Q: The target is Modifier of suppressor tRNAs.

Target sequence: MNIQDRLQLLYTIEQAAFELVRKISDELPKGTKVRVREMNYFSGVIEEQVLTVNKVTYYESELSIQCESDDGLISYYGTDVDIEVIK

Starting minibinder sequence: SDYEKAQGLLDLFRSLVADDPRIAYLYETGESDDPDILEIVRRAKAVAKLLKIILKFLKIINN

Co-folded model of the target and the binder:
Amino acid sequence: MNIQDRLQLLYTIEQAAFELVRKISDELPKGTKVRVREMNYFSGVIEEQVLTVNKVTYYESELSIQCESDDGLISYYGTDVDIEVIK
Amino acid sequence: SDYEKAQGLLDLFRSLVADDPRIAYLYETGESDDPDILEIVRRAKAVAKLLKIILKFLKIINN
């Protein structure tokens, strides 16, 4: 496979990856409830909260979930946080 | 499944890098003597990063 063929395949892979990002966004529509588990640094207790998904965001090769609390606080969660979708 | 698609895309990406020693060398070292090949490496690294993030999000959605 020559370099030109590899570039074309890489472009195809990139386009398919962006389609998957759109599907992730479709699976997490605005209003989806998620349970987030984080350790409270001071108590050592794992705290749970239920948040509402606003959108999936993609910025500079980073994908995250923008969430909103009941009192309107906005937070962003990537892949290193324990997140469970509530269905 | 979308997870299987994402894994398949990552596997195909890995073979694209591994099958050409020039690309594999530049991918590992980051050195460039050809702007066209440097662009391939830069895009390949961005695509690999994106696919790894996609796989992690799909695990979250499915579990």

A: All structures and binding outcomes described here are computed, not measured.

Q: In the binder's first helix, D2 rests against target L20 and forms a salt bridge with K23, but lies near the like-charged E27. What does D2V do?

A: It is predicted to be harmful, so the starting design remains the incumbent. Valine touches target K23 but cannot pair with its charge. The salt bridge is probably worth more than any relief from repulsion by E27.

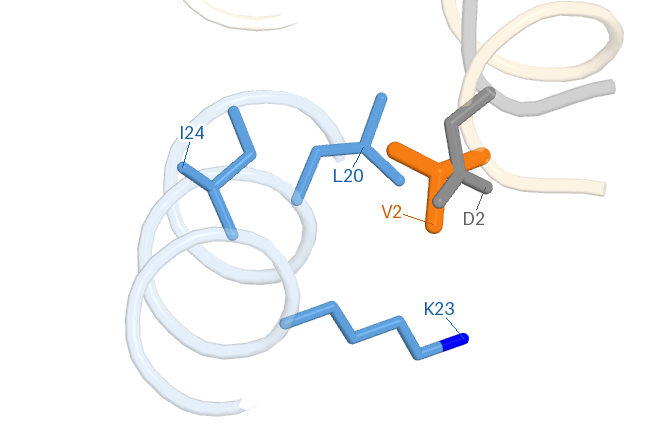
D2V beside target L20, K23 and I24, with the old side chain gray, the new one orange and target residues blue. These views use one predicted model apiece and draw its polar contacts as dashes; some don't hold up in repeat predictions, and the text doesn't count them.

Q: Binder K5 sits near another positive charge, target K23, while binder S15 has no steady contact with the target. How does K5F/S15D fare?

A: The pair is predicted to be neutral and is not kept. F5 lies against target A16 and L20, and D15 finds no lasting partner. Binder L9 loses touch with target I13, which may offset the new hydrophobic contact.

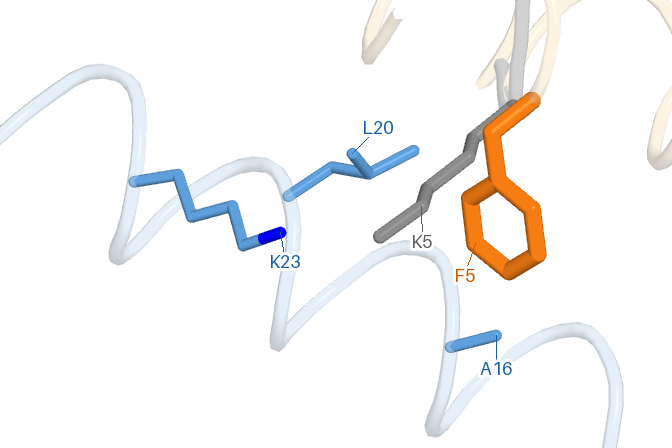
K5F with target A16, L20 and K23.

Q: In the binder's third helix, I53 leans on target E62 and L63. What about I53S?

A: The modelled interaction gets stronger, and this mutant becomes the incumbent. Serine stays against target L63 and hydrogen bonds to its backbone, while the backbones of binder L50 and target S61 also form a hydrogen bond. A small polar side chain seems to let the helix settle against the strand's exposed backbone.

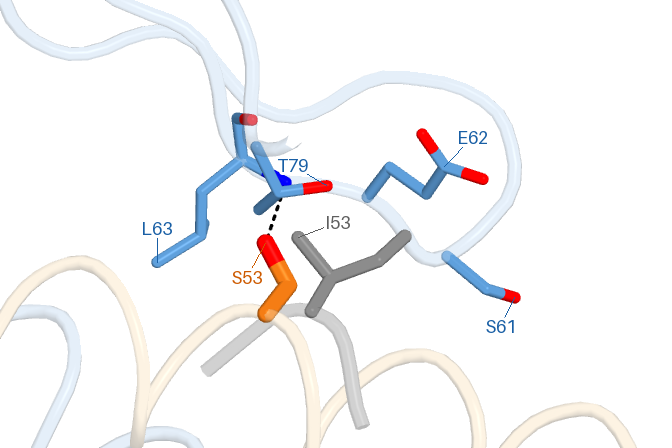
I53S with target S61, E62, L63 and T79.

Q: Nearby, binder A46 only grazes target S61. Does A46S change anything?

A: It is predicted to be harmless, but brings no gain and is set aside. The serine hydrogen bonds to target S61, perhaps earning no more than both hydroxyls would get from water.

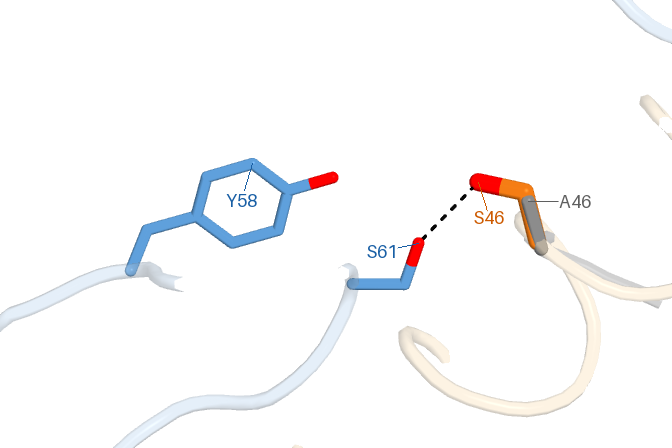
A46S with target Y58 and S61.

Q: Earlier in the third helix, binder D36 touches target I3. How is D36L judged?

A: The calculation neither favors nor disfavors it, and D36 stays. Leucine reaches target L7 as well as I3, but extra hydrophobic contact at this end of the interface appears to count for little.

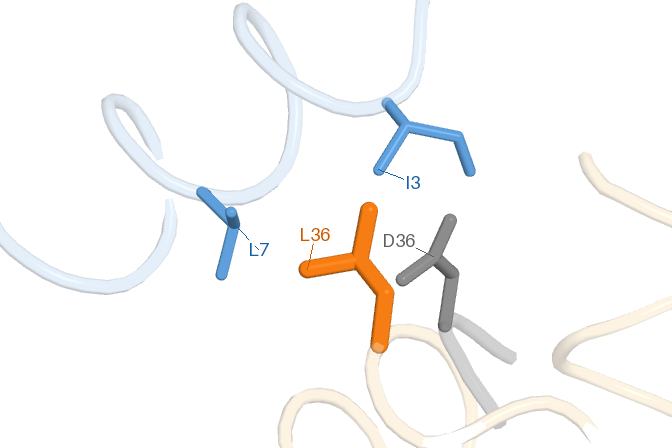
D36L with target I3 and L7.

Q: In the binder's second helix, I23 lies against target R6. What happens with I23Q?

A: The edit is predicted to be neutral and is not carried forward. Glutamine still meets R6, and binder D19 gains a salt bridge to that arginine. Position 23 apparently need not be hydrophobic.

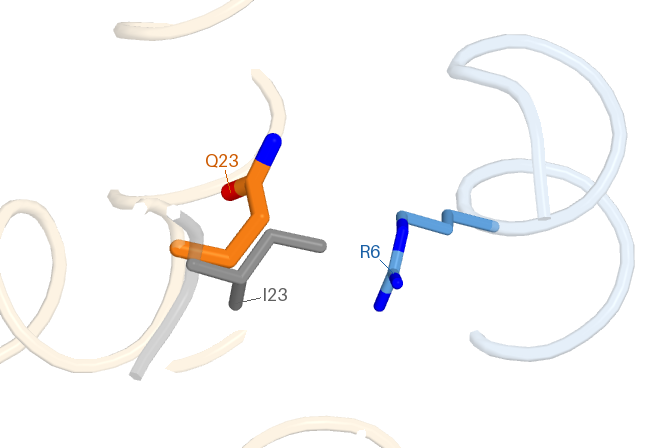
I23Q with target R6.

Q: And I23D, which replaces that same contact with a negative charge beside target R6?

A: The modelled interaction is about as strong as before, so I23 remains. Aspartate does form a salt bridge with R6, but the cost of stripping water from the charges may cancel the attraction.

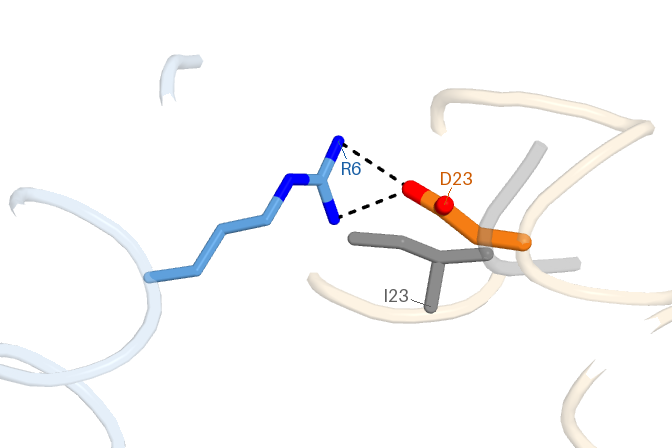
I23D with target R6.

Q: Binder V47, in the third helix, contacts target E14 in the incumbent. What does V47S do?

A: It is predicted to be harmless, though it is not adopted. Serine only brushes E14. Meanwhile, binder L50 trades target A17 for V21, binder L51 picks up A17, and binder A44 loses target L10. These shifts may roughly balance.

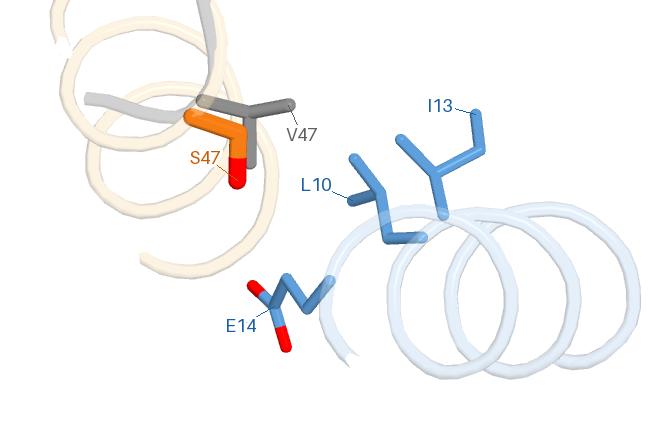
V47S with target L10, I13 and E14.

Q: Farther along, binder F57 sits among target I24, L63, S64, I65, G78, T79 and I83. How does F57W compare?

A: It is favored by the calculation and joins I53S in the incumbent. Tryptophan keeps those neighbors, reaches target L28 and hydrogen bonds to the backbone of L63. The likely advantage is that its larger ring fills the pocket between helix and strands while offering an NH group that phenylalanine lacks.

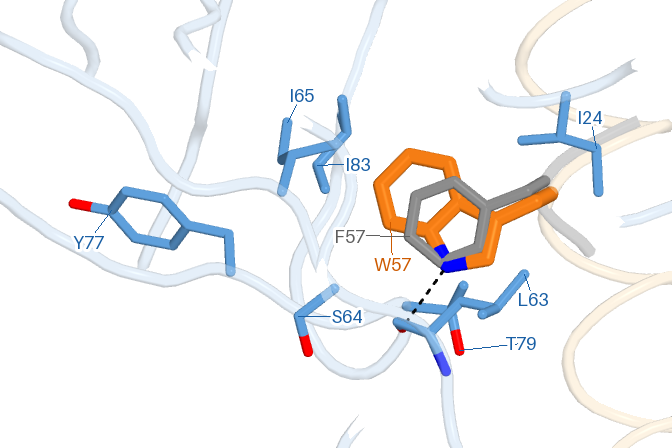
F57W with target I24, L63, S64, I65, Y77, T79 and I83.

Q: Binder L51 rests on A17 of the target helix. What is the result of L51F?

A: The modelled interaction gets much weaker, and the mutant is dropped. The ring touches target I13 as well as A17, but binder A44 and V47 lose target L10, and binder S53 loses target E62. The bulkier side chain plausibly disturbs how the helices fit together.

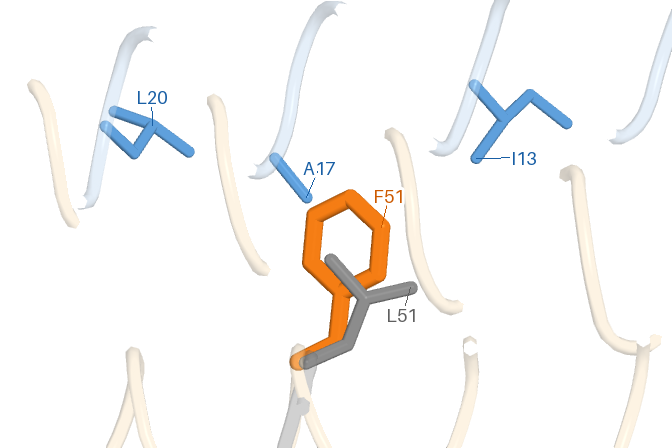
L51F with target I13, A17 and L20.

Q: Binder V47 now touches both L10 and E14 of the target. What about V47N?

A: This edit is predicted to be deleterious, so valine stays. Asparagine keeps the E14 contact and hydrogen bonds to the backbone of target L10. Since serine is tolerated in the earlier incumbent, polarity alone is an unlikely cause. The larger amide may be harder to accommodate away from water.

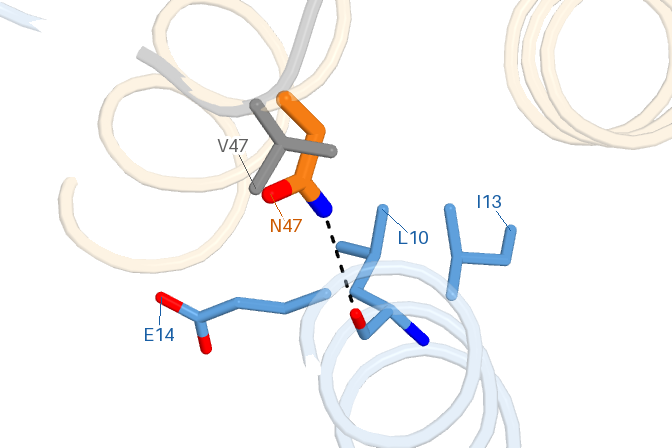
V47N with target L10, I13 and E14.

Q: Back in the first helix, binder F13 lies against target L10. How does F13N fare?

A: It is predicted to be neutral, leaving the incumbent unchanged. Asparagine makes only glancing contact with target L10 and I13. Binder I40 gains target R6 and binder V47 gains target I13, which may help make up for the missing ring.

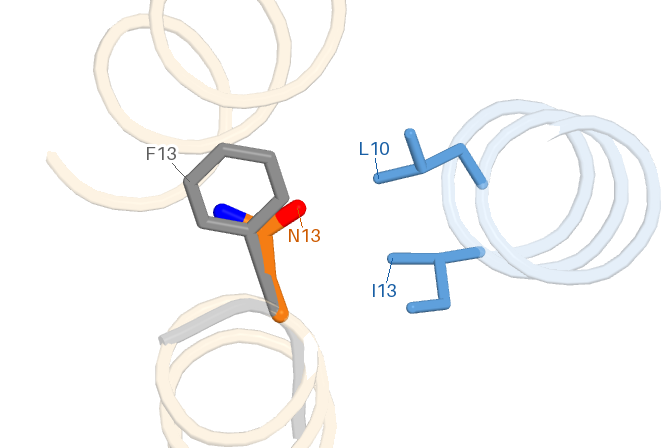
F13N with target L10 and I13.

Q: In the incumbent, binder K5 touches target L20 and is still close to the like-charged K23. What does K5G do?

A: The calculation disfavors it, and lysine is retained. Glycine has no steady target contact and tends to destabilize helices. Given that the mutant carrying phenylalanine here holds its own, a side chain covering L20 probably matters more than removing the repulsion.

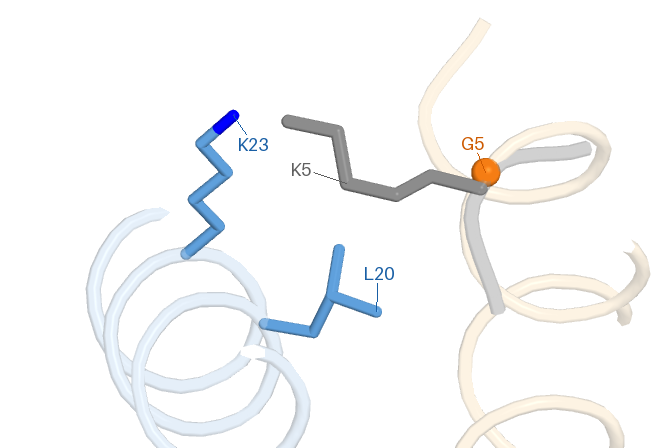
K5G with target L20 and K23.

Q: Binder L50 nestles among target A17, F18, Y58 and L63, with its backbone hydrogen bonded to that of S61. How about L50F?

A: It is predicted to be very harmful and is discarded. Phenylalanine keeps those interactions and also presses against target E14, V21 and S61, but binder V47 loses target E14 and binder L51 loses target A17. The ring may be too big for a pocket that suits leucine, crowding its neighbors off the target.

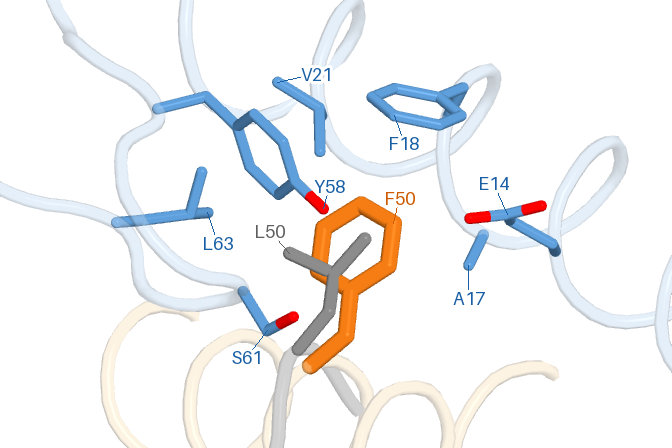
L50F with target E14, A17, F18, V21, Y58, S61 and L63.

Q: What happens with A46R, where the binder's alanine just skims target S61?

A: The modelled interaction gets weaker, so alanine stays. Arginine hardly reaches S61 either, while binder V47 loses target L10 and binder S53 loses target E62. With serine tolerated here, size or positive charge may be responsible, though the contacts do not settle it.

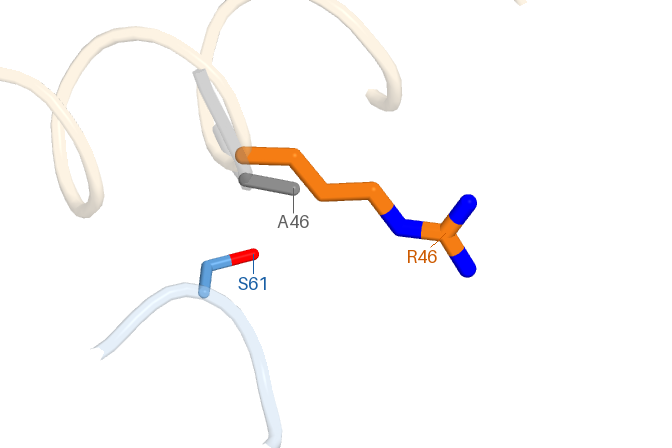
A46R with target S61.

Q: Binder D19, in the first helix, lies against target R6 and forms a salt bridge with it. What does D19N do?

A: It is predicted to be deleterious and is not kept. Asparagine scarcely contacts R6, which pairs with binder D20 instead. Because the edit preserves size, the lost charge is the likely cause, and the replacement bridge seems not to compensate.

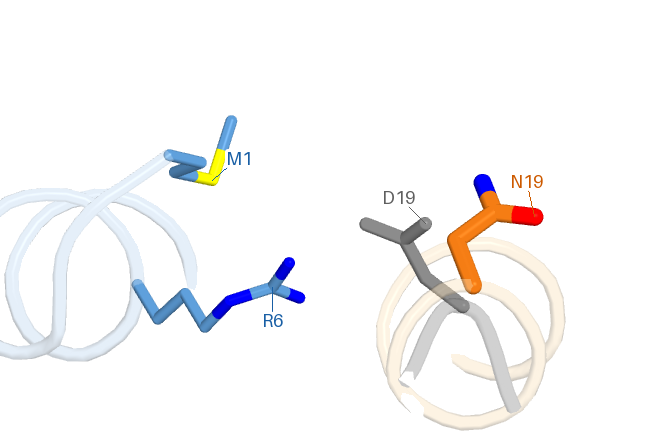
D19N with target M1 and R6.

Q: Binder F13 contacts target L10, whereas L26, in the binder's second helix, has no steady target contact. How does F13N/L26A compare?

A: The pair is predicted to be beneficial and becomes the incumbent. N13 again only brushes target L10 and I13, A26 has no regular partner on the target, and binder L50 gains contact with target S61. F13N alone is neutral, so L26A appears to make the difference, at least alongside N13. The contacts offer no clear reason, though a change in the binder's internal packing is possible.

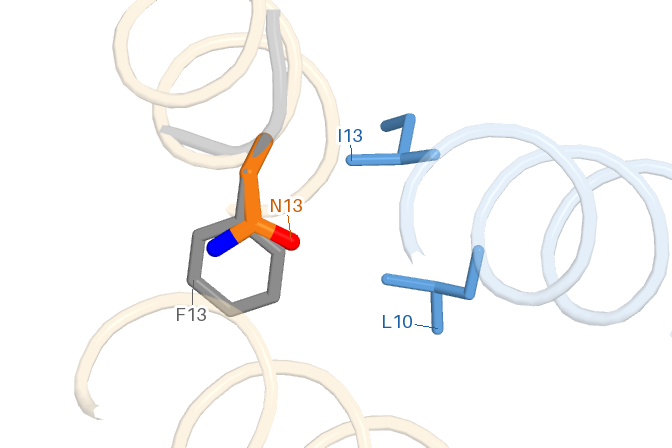
F13N, from the F13N/L26A mutant, with target L10 and I13.

Q: Which design ranks best overall?

A: The one carrying F13N/L26A/I53S/F57W. The calculation favors it by a wide margin over the start, and its interface is predicted with confidence.

Its sequence is: SDYEKAQGLLDLNRSLVADDPRIAYAYETGESDDPDILEIVRRAKAVAKLLKSILKWLKIINN

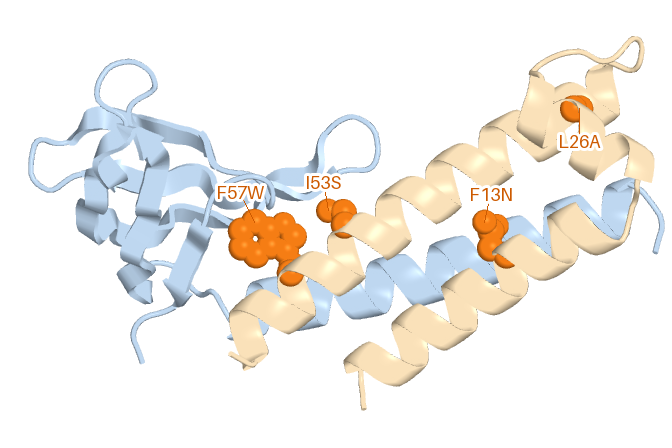
The whole final complex, with the target pale blue, the binder pale orange and side chains that differ from the start as orange spheres.

Q: What does this target want from a binder?

A: The predictions favor an interface carried mainly by the binder's third helix. Tryptophan suits position 57, in the pocket lined by target I24, L28, I65 and I83, and serine suits position 53, with both hydrogen bonding to the backbone of target L63. Leucine is preferred at binder positions 50 and 51, around target A17. Binder I54, L58 and I61 extend the hydrophobic face over target I24, although no mutant tests them.

On the binder's first helix, the predictions favor negative charges at 2 and 19, facing target K23 and R6 respectively, and a side chain at 5 that can reach target L20. Asparagine at binder position 13 is favored when paired with alanine at 26, while positions 23 and 36 tolerate the changes tried.

The predictions argue most strongly against phenylalanine at binder position 50 or 51, and also against arginine at 46, asparagine at 47, glycine at 5 and removing the charge at 2 or 19. An added contact or hydrogen bond is not enough to strengthen the modelled interaction, as the side chain apparently also has to fit the space the target offers.